The target was a DUF7716 domain-containing protein from Burkholderiales.

Target sequence: MKTYRSVQDLLDELDSLDWDSALFVDHRAWMADPWHAEILLLEGDDELEDVAPGTHLPKIAKSRNMRQLFDMQTFRGIVEFERRRNSTASLADIVFAVNYYREMDDFYDPQD

Starting nanobody, numbered sequentially along the chain: QVQLQESGGGLVQAGDSLRLSCTTSGSPYLPSVVGWFRQAPGEEREFGASILLSGTTKYADSVKGRFTISRDNAKNTVYLQMNSLKAEDTAVYYCAANYGVPLTDAEDAAYWGQGTQVTVSS

In silico complex, binder last:
């Protein structure tokens, strides 16, 4: 289990993170200020499968009023896609791409 | 702390046009989504329109084709162009924003403006 106090700190470690991990946030905190919202990383089956009764939500995330932002495979895919299409992608561009995927269930691609 | 300020409300006749503005301040980051909600007397706030940072828009059926939402990121401003106004459009119009998507329910707003009155007389 790890916690991050910023999206930038998470992105700085992204390439070293466990492929079988997942990210959790307080939904309201993320929507108000994703740059400073606490991000919980849960790693491996022992953390991710210890779920609250009748749910797929890990007990640790539930106790912190958090829900899953993404699994690591999807989150890395979003970041890599955005960086490939925009080699100068800012932190704000990355956060937008993450939020776009949350609503649209698809990668952000403005080319028409 | 993000702050939203509406302007451009007023009294108009049915069939007229009006443009509302919503300016954001208090953060170096533009909101991911900005939207307009409206509240008639005795009713709940209802979704009108929203626009993403990308420019993608969404409209309530009641305003589609008559209202146009746009944004000028250089000015930190979102506009609502309201054409062919009807008496039913009379309401307080609120700007709302968040850094997540979507913004179609009032509960999804992280930030609200103070509201601007639009009154359409027949």
């Amino acid at each position: 289990m790890k916690t991050y106090r910023s999206v930038q700190d998470l992105l700085d470690e992204l390439d070293s993170l466990d492929w079988d991990s997942a990210l959790f946030v307080d939904h309201r905190a993320w929507m108000a200020d994703p740059w400073h919202a606490e991000i919980l990383l849960l790693e491996g089956d022992d953390e991710l499968e210890d779920v609250a009764p009748g749910t797929h939500l890990p007990k640790i995330a539930k106790s912190r009023n958090m829900r899953q932002l993404f699994d690591m495979q999807t989150f890395r895919g979003i970041v890599e896609f955005e960086r490939r299409r925009n080699s100068t992608a800012s932190l704000a561009d990355i956060v937008f791409a993450v939020n776009y995927y949350r609503e649209m269930d698809d990668f952000y691609d403005p080319q028409d | 702390q993000v702050q939203l300020q509406e302007s451009g409300g007023g009294l108009v006749q049915a069939g007229d046009s009006l443009r509302l503005s919503c300016t954001t301040s208090g953060s170096p980051y533009l909101p991911s989504v900005v939207g307009w909600f409206r509240q008639a007397p005795g009713e709940e706030r209802e979704f009108g329109a929203s626009i993403l940072l990308s420019g993608t828009t969404k409209y309530a059926d009641s305003v589609k084709g008559r209202f146009t939402i746009s944004r000028d990121n250089a000015k930190n401003t979102v506009y609502l162009q309201m054409n062919s106004l009807k008496a039913e459009d009379t309401a307080v119009y609120y700007c709302a924003a968040n850094y997540g998507v979507p913004l179609t329910d009032a509960e999804d707003a992280a930030y609200w403006g103070q509201g601007t009155q639009v009154t359409v007389s027949s």

All structures and binding effects described here are model predictions, and experiments might show something different.

## Candidate 1: Tyr99Ser

Tyr99Ser, in the nanobody's CDR3, was predicted to be very harmful. The tyrosine had rested against target Met31, Ala32, Pro34 and Trp35, while its backbone formed hydrogen bonds with target Asn99 and the backbone of Met31. With serine, the nanobody could not be placed reliably on the target. Serine offers the same backbone groups, so the missing ring was the likely cause.

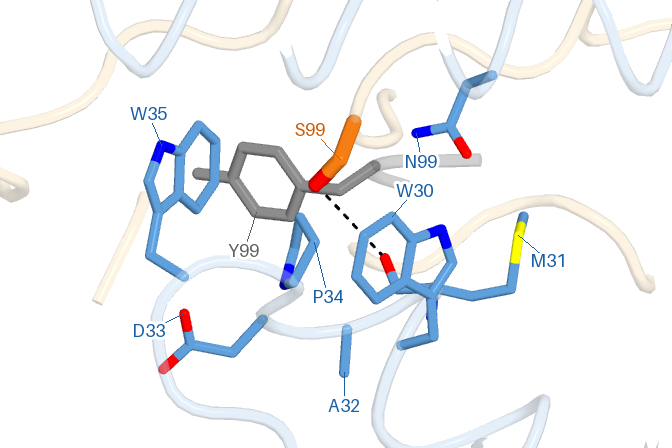
Tyr99Ser, with the old side chain in gray, the new one in orange, and target residues including Met31, Pro34 and Trp35 in blue. Throughout, dashed lines are the polar contacts of just the one model drawn; the discussion ignores those that don't recur across predictions.

## Candidate 2: Tyr29Gly

In CDR1, Tyr29Gly produced a large predicted loss. Tyr29 had lain against target Trp35 and Ala92, and the glycine variant had no dependable binding arrangement. Glycine both removes a side chain and loosens the backbone, and either effect may have contributed. The starting design remained the current lead.

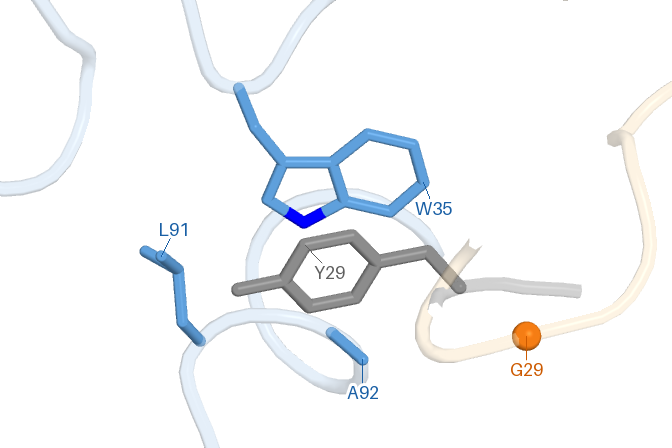
Tyr29Gly beside target Trp35, Leu91 and Ala92.

## Candidate 3: Pro102Lys

The CDR3 mutation Pro102Lys gave a better predicted binder, which became the current lead. Like proline, lysine packed against target Glu103, and no salt bridge appeared despite their opposite charges. Elsewhere, binder Ser32 gained contact with target Phe96, and binder Val101 with target Phe96 and Tyr100. In CDR2, Leu53 and Ser54 lost contact with target Phe96, and Ser54 also with target Tyr108. Removing the rigid proline may have let the loops settle differently.

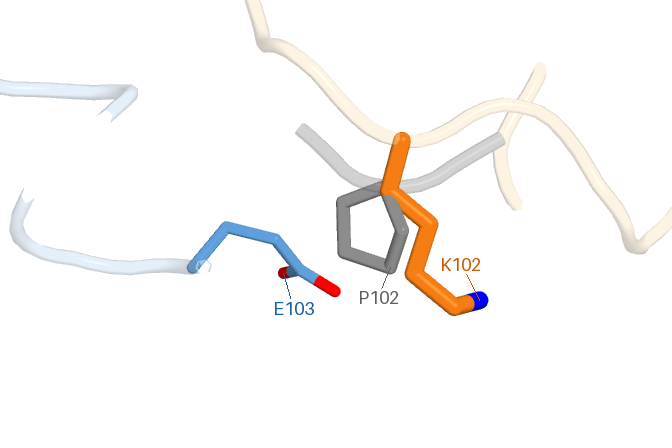
Pro102Lys beside target Glu103.

## Candidate 4: Tyr99Asp

Introducing Tyr99Asp into CDR3 was predicted to be strongly deleterious. In the current lead, the tyrosine covered target Ala32, Pro34 and Trp35, whereas the aspartate variant yielded no trustworthy complex. A short, charged side chain is costly to remove from water and probably could not replace a ring on this largely nonpolar patch.

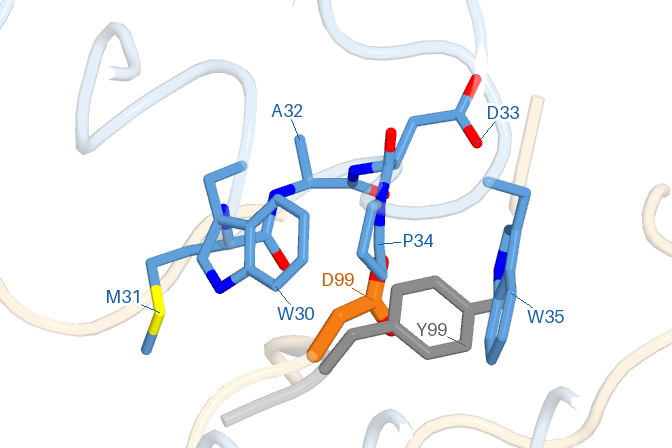
Tyr99Asp laid onto the earlier design's pose, near target Met31, Ala32, Pro34 and Trp35.

## Candidate 5: Ala110Val

Ala110Val, late in CDR3, made a poorer predicted binder. Alanine had touched target Ala32, and valine kept that contact while also reaching target Met31. These contacts did not explain the loss, but they illustrated that touching more of the target need not improve a design.

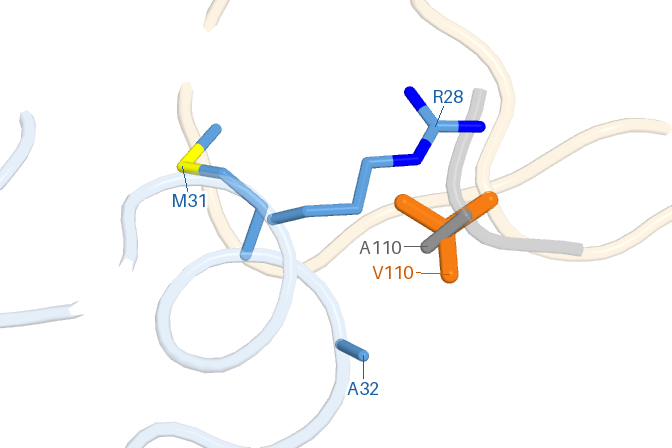
Ala110Val with target Arg28, Met31 and Ala32.

## Candidate 6: Tyr29Leu

Tyr29Leu in CDR1 was predicted to be very harmful. Both tyrosine and leucine contacted target Trp35, so the partner was unchanged. Shape may have mattered more than hydrophobicity, since branched leucine cannot present a flat face to tryptophan as a ring can.

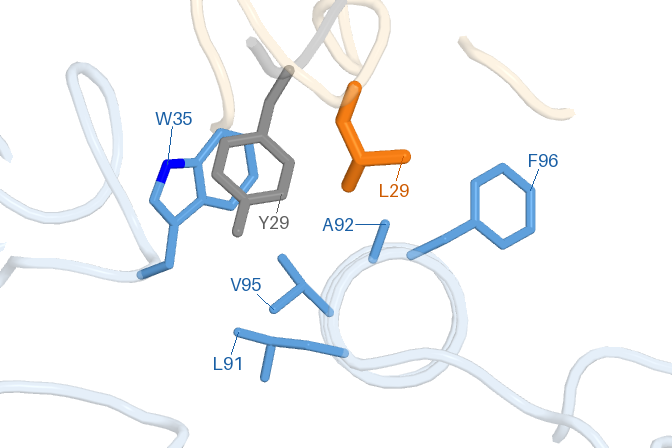
Tyr29Leu near target Trp35, Leu91, Ala92, Val95 and Phe96.

## Candidate 7: Ser32Phe

Ser32Phe, also in CDR1, brought a predicted gain and joined Pro102Lys in the current lead. Serine had touched only target Phe96, but phenylalanine reached target Trp35, Ala92 and Val95 as well. Binder Leu53 regained contact with target Phe96, and binder Ser54 with target Tyr108. The ring probably filled a hydrophobic space between the target's Trp35 loop and the neighboring helix that the small, polar serine had left open.

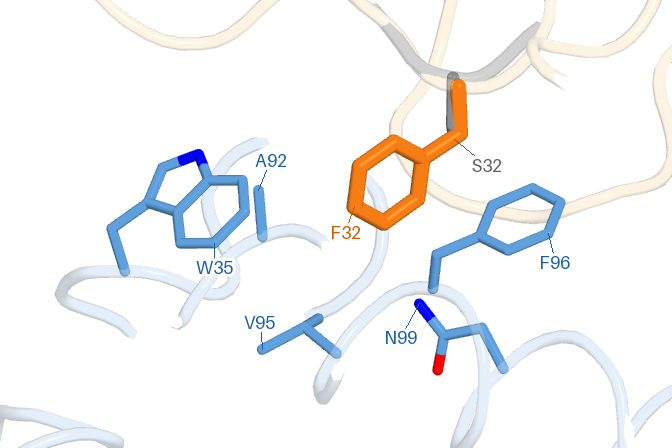
Ser32Phe among target Trp35, Ala92, Val95, Phe96 and Asn99.

## Candidate 8: Ser54Asp

The CDR2 mutation Ser54Asp was predicted to be beneficial and was carried forward with Ser32Phe/Pro102Lys. Serine had simply rested against target Tyr108, while aspartate added a hydrogen bond to it. A carboxylate is a good acceptor for a tyrosine hydroxyl, which plausibly explained the gain. A new hydrogen bond from binder Lys102 to the backbone of target Glu103 may also have helped.

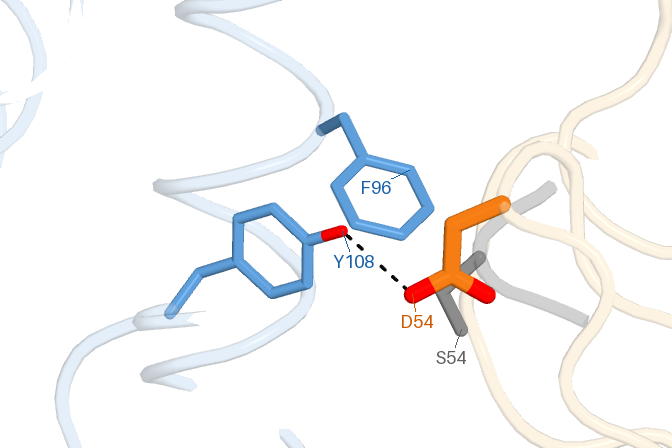
Ser54Asp with target Phe96 and Tyr108.

## Candidate 9: Tyr99Phe

Tyr99Phe in CDR3 was predicted to be neutral, and the current lead kept its tyrosine. Phenylalanine preserved the packing against target Ala32, Pro34 and Trp35 and the backbone hydrogen bonds to target Met31 and Asn99. Binder Tyr29 also regained contact with target Ala92. Set beside the serine and aspartate results, this suggested that the ring mattered and its hydroxyl was dispensable.

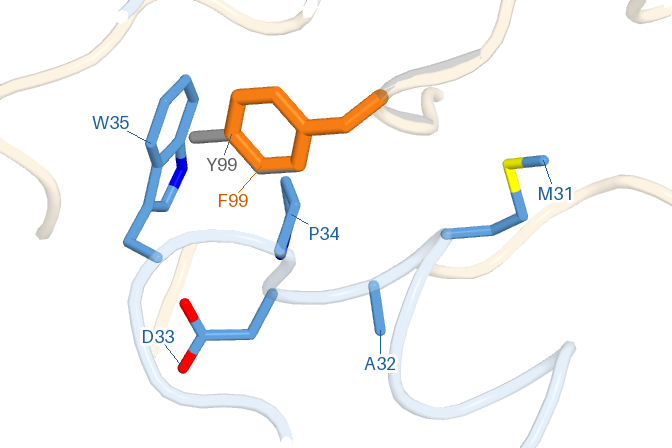
Tyr99Phe alongside the target segment from Met31 to Trp35.

## Candidate 10: Lys102His

With Lys102His in CDR3, predicted binding was essentially unchanged, and the mutation was not adopted. Histidine still packed against target Glu103 and bonded to it through the binder's backbone. The hydrogen bond from lysine to the Glu103 backbone disappeared, as did the contact of binder Phe32 with target Ala92. Neither therefore seemed essential.

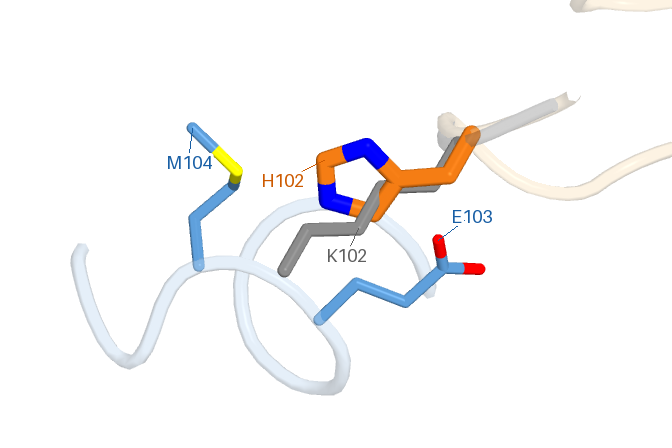
Lys102His next to target Glu103 and Met104.

## Candidate 11: Leu52Phe

Leu52Phe in CDR2 gave a far poorer predicted binder. Neither side chain touched the target consistently, and the losses appeared in CDR3 instead. Binder Val101 and Lys102 lost their backbone hydrogen bonds to target Glu103, and Val101 lost contact with target Met104. The bulkier ring may have disturbed the way the nanobody's loops supported one another, altering the interface indirectly.

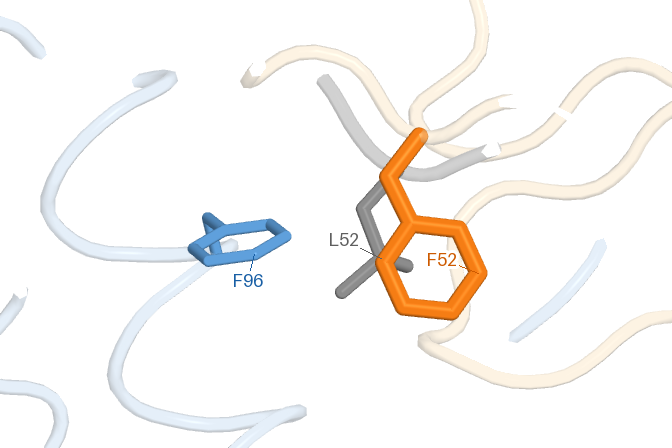
Leu52Phe shown with target Phe96.

## Candidate 12: Tyr29Phe

The CDR1 mutation Tyr29Phe was predicted to be harmless, though it did not displace the current lead. Phenylalanine maintained the contact with target Trp35 and added one with target Leu91. As at binder position 99, the tyrosine hydroxyl appeared to contribute little so long as the ring remained.

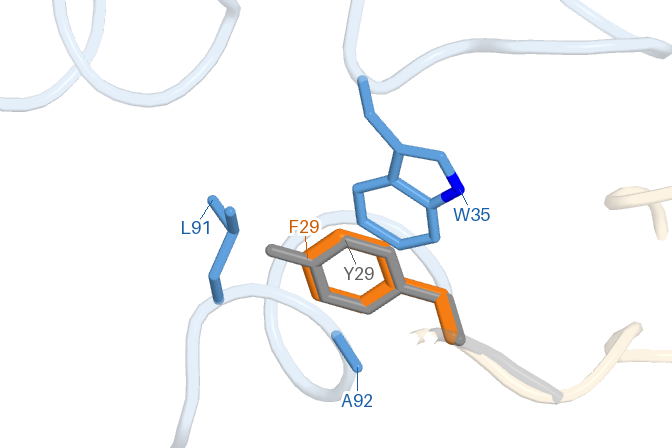
Tyr29Phe near target Trp35, Leu91 and Ala92.

## Candidate 13: Tyr29His

Tyr29His, at the same position, brought neither a predicted gain nor a loss, so tyrosine stayed. Histidine lay against target Trp35, as tyrosine had. It is much more polar than leucine, yet it fared far better here, supporting the inference that a flat aromatic shape counted for more than hydrophobicity.

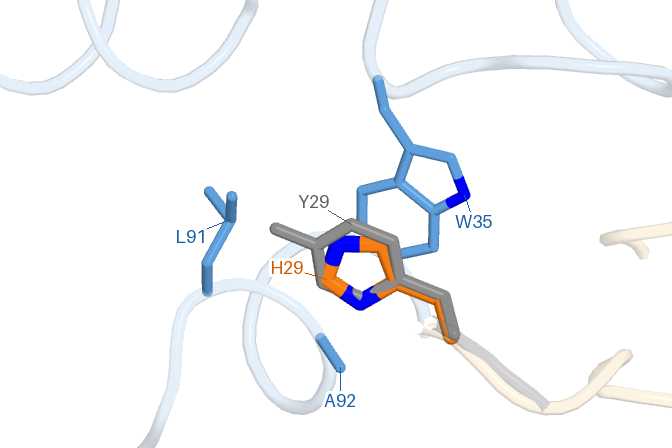
Tyr29His with target Trp35, Leu91 and Ala92.

## Candidate 14: Lys102Arg

In CDR3, Lys102Arg was predicted to be neutral and was not carried forward. Arginine kept lysine's hydrogen bonds with target Glu103 but no longer packed against it, and binder Leu53 lost contact with target Phe96. The similar results for lysine, histidine and arginine fitted the idea that the earlier gain came partly from removing proline, which has no backbone NH to donate.

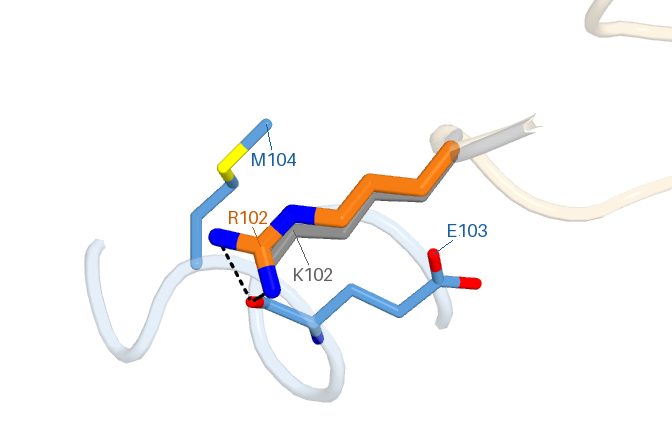
Lys102Arg beside target Glu103 and Met104.

## Candidate 15: Tyr99Leu

Tyr99Leu in CDR3 led to a large predicted loss. Leucine retained the contact with target Pro34 and the backbone hydrogen bond to target Asn99, but lost target Ala32, Trp35 and the backbone pairing with Met31. Binder Lys102 also lost its bond to the backbone of target Glu103. Nonpolar character alone was apparently insufficient, and a broad ring may have been needed to span the patch and hold the backbone in register.

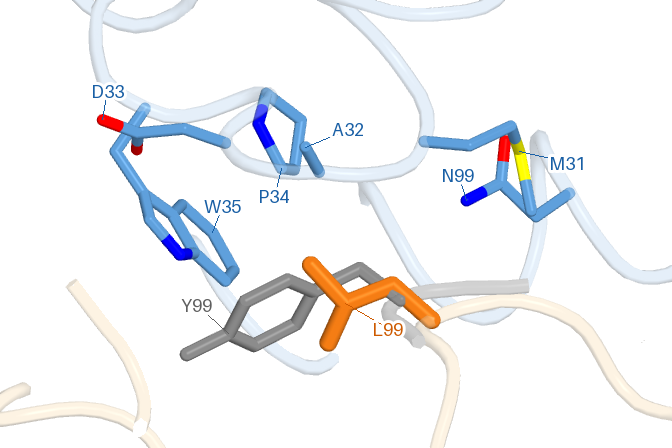
Tyr99Leu with target residues Met31 to Trp35 and Asn99.

## Candidate 16: Ala110Ile

The CDR3 mutation Ala110Ile was predicted to be harmless but no improvement, leaving the current lead unchanged. Where alanine touched only target Ala32, isoleucine also reached target Arg28 and Met31, and binder Tyr99 gained packing against Met31. Because isoleucine is larger than valine and similarly branched, simple crowding could not account for the valine result. The difference between them remained unexplained.

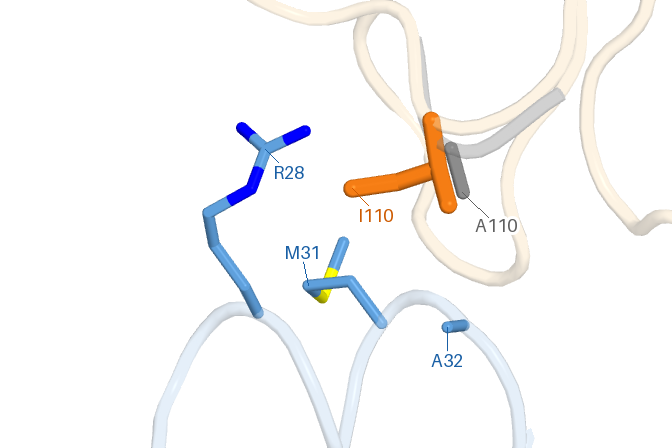
Ala110Ile near target Arg28, Met31 and Ala32.

## Candidate 17: Tyr111Asp

Tyr111Asp, at the end of CDR3, left predicted binding about the same and was not kept. Tyrosine had packed against target Ala32 and formed a hydrogen bond to its backbone, whereas aspartate only grazed that residue. Binder Leu53 also lost contact with target Phe96. Unlike the ring at binder position 99, this one seemed to add little despite its contacts.

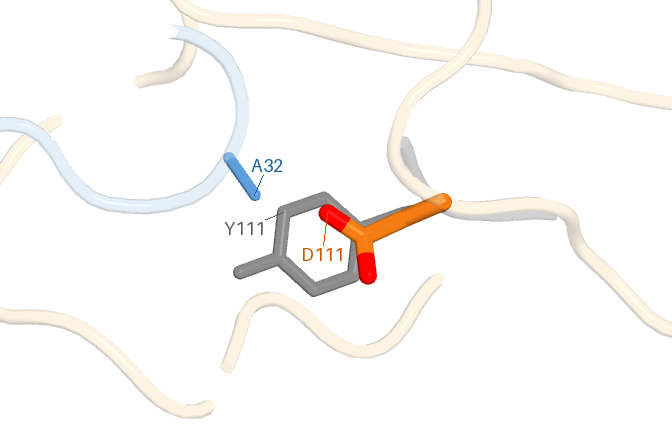
Tyr111Asp beside target Ala32.

## Candidate 18: Tyr29Ala

Tyr29Ala in CDR1 was predicted to be deleterious. Alanine still touched target Trp35, but a methyl group presumably covered less of it than a ring did. The penalty was milder than with glycine or leucine, perhaps because alanine avoided both the flexibility of the former and an awkward fit of the latter.

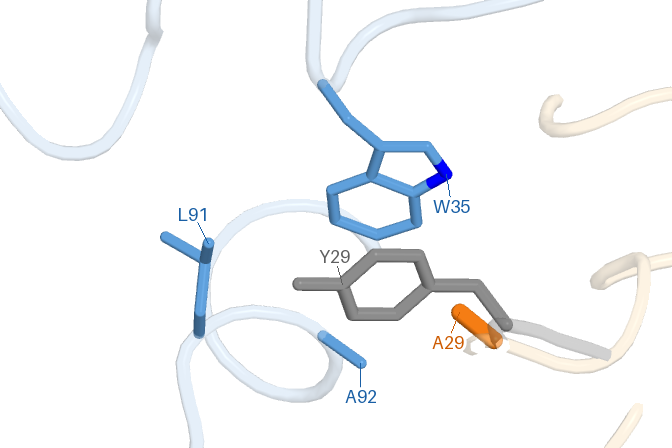
Tyr29Ala alongside target Trp35, Leu91 and Ala92.

## Candidate 19: Phe32Met

Phe32Met in CDR1 made a much poorer predicted binder. Phenylalanine had nestled among target Trp35, Ala92, Val95 and Phe96, but methionine found no lasting contact, and the nanobody shifted on the target. Binder Asp54 lost its hydrogen bond and packing with target Tyr108. Binder Val101 gained contact with target Asn99 but lost its backbone bond to target Glu103. The rigid ring probably helped to seat the whole interface in a way that flexible methionine could not.

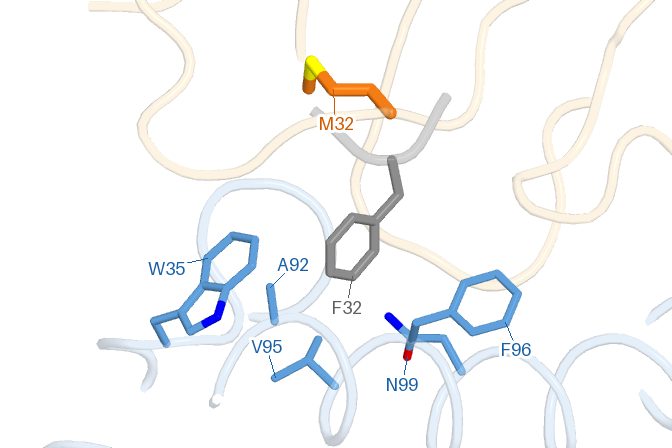
Phe32Met with target Trp35, Ala92, Val95, Phe96 and Asn99.

## The design and its target

The best design overall was candidate 8, Ser32Phe/Ser54Asp/Pro102Lys. It was a far better predicted binder than the starting nanobody, and its interface was modelled with confidence.

Final sequence: QVQLQESGGGLVQAGDSLRLSCTTSGSPYLPFVVGWFRQAPGEEREFGASILLDGTTKYADSVKGRFTISRDNAKNTVYLQMNSLKAEDTAVYYCAANYGVKLTDAEDAAYWGQGTQVTVSS

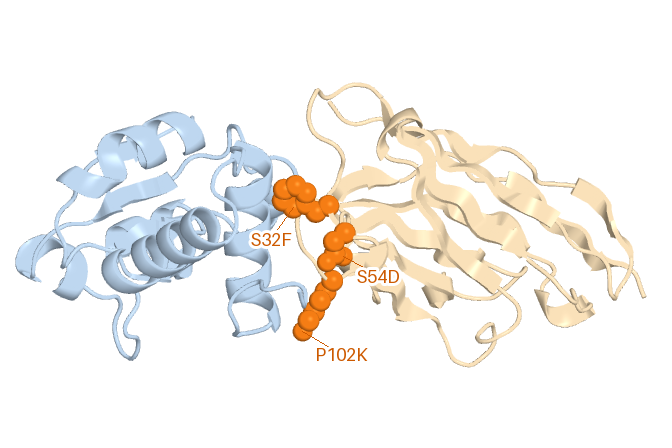
The final complex, with the target in pale blue, the binder in pale orange and the Ser32Phe/Ser54Asp/Pro102Lys side chains as orange spheres.

The predictions favored aromatic side chains gathered around target Trp35. Binder position 99 did best with tyrosine or phenylalanine, covering target Ala32, Pro34 and Trp35 while its backbone paired with Met31. Position 29 accepted tyrosine, phenylalanine or histidine, and position 32 favored phenylalanine, which bridged target Trp35 and the helix bearing Ala92, Val95 and Phe96.

Beyond this cluster, the predictions favored aspartate at binder position 54 as a hydrogen bond partner for target Tyr108. Binder Val101 and residue 102 engaged target Glu103 through their backbones, with lysine preferred to proline at 102 and histidine or arginine serving about as well. Binder position 111 tolerated the loss of its ring, and enlarging Ala110 offered no predicted benefit.

The changes to avoid, according to the predictions, were nonaromatic residues at binder positions 29 and 99, methionine at 32, valine at 110, and phenylalanine at 52, a position that mattered even without consistent contact with the target.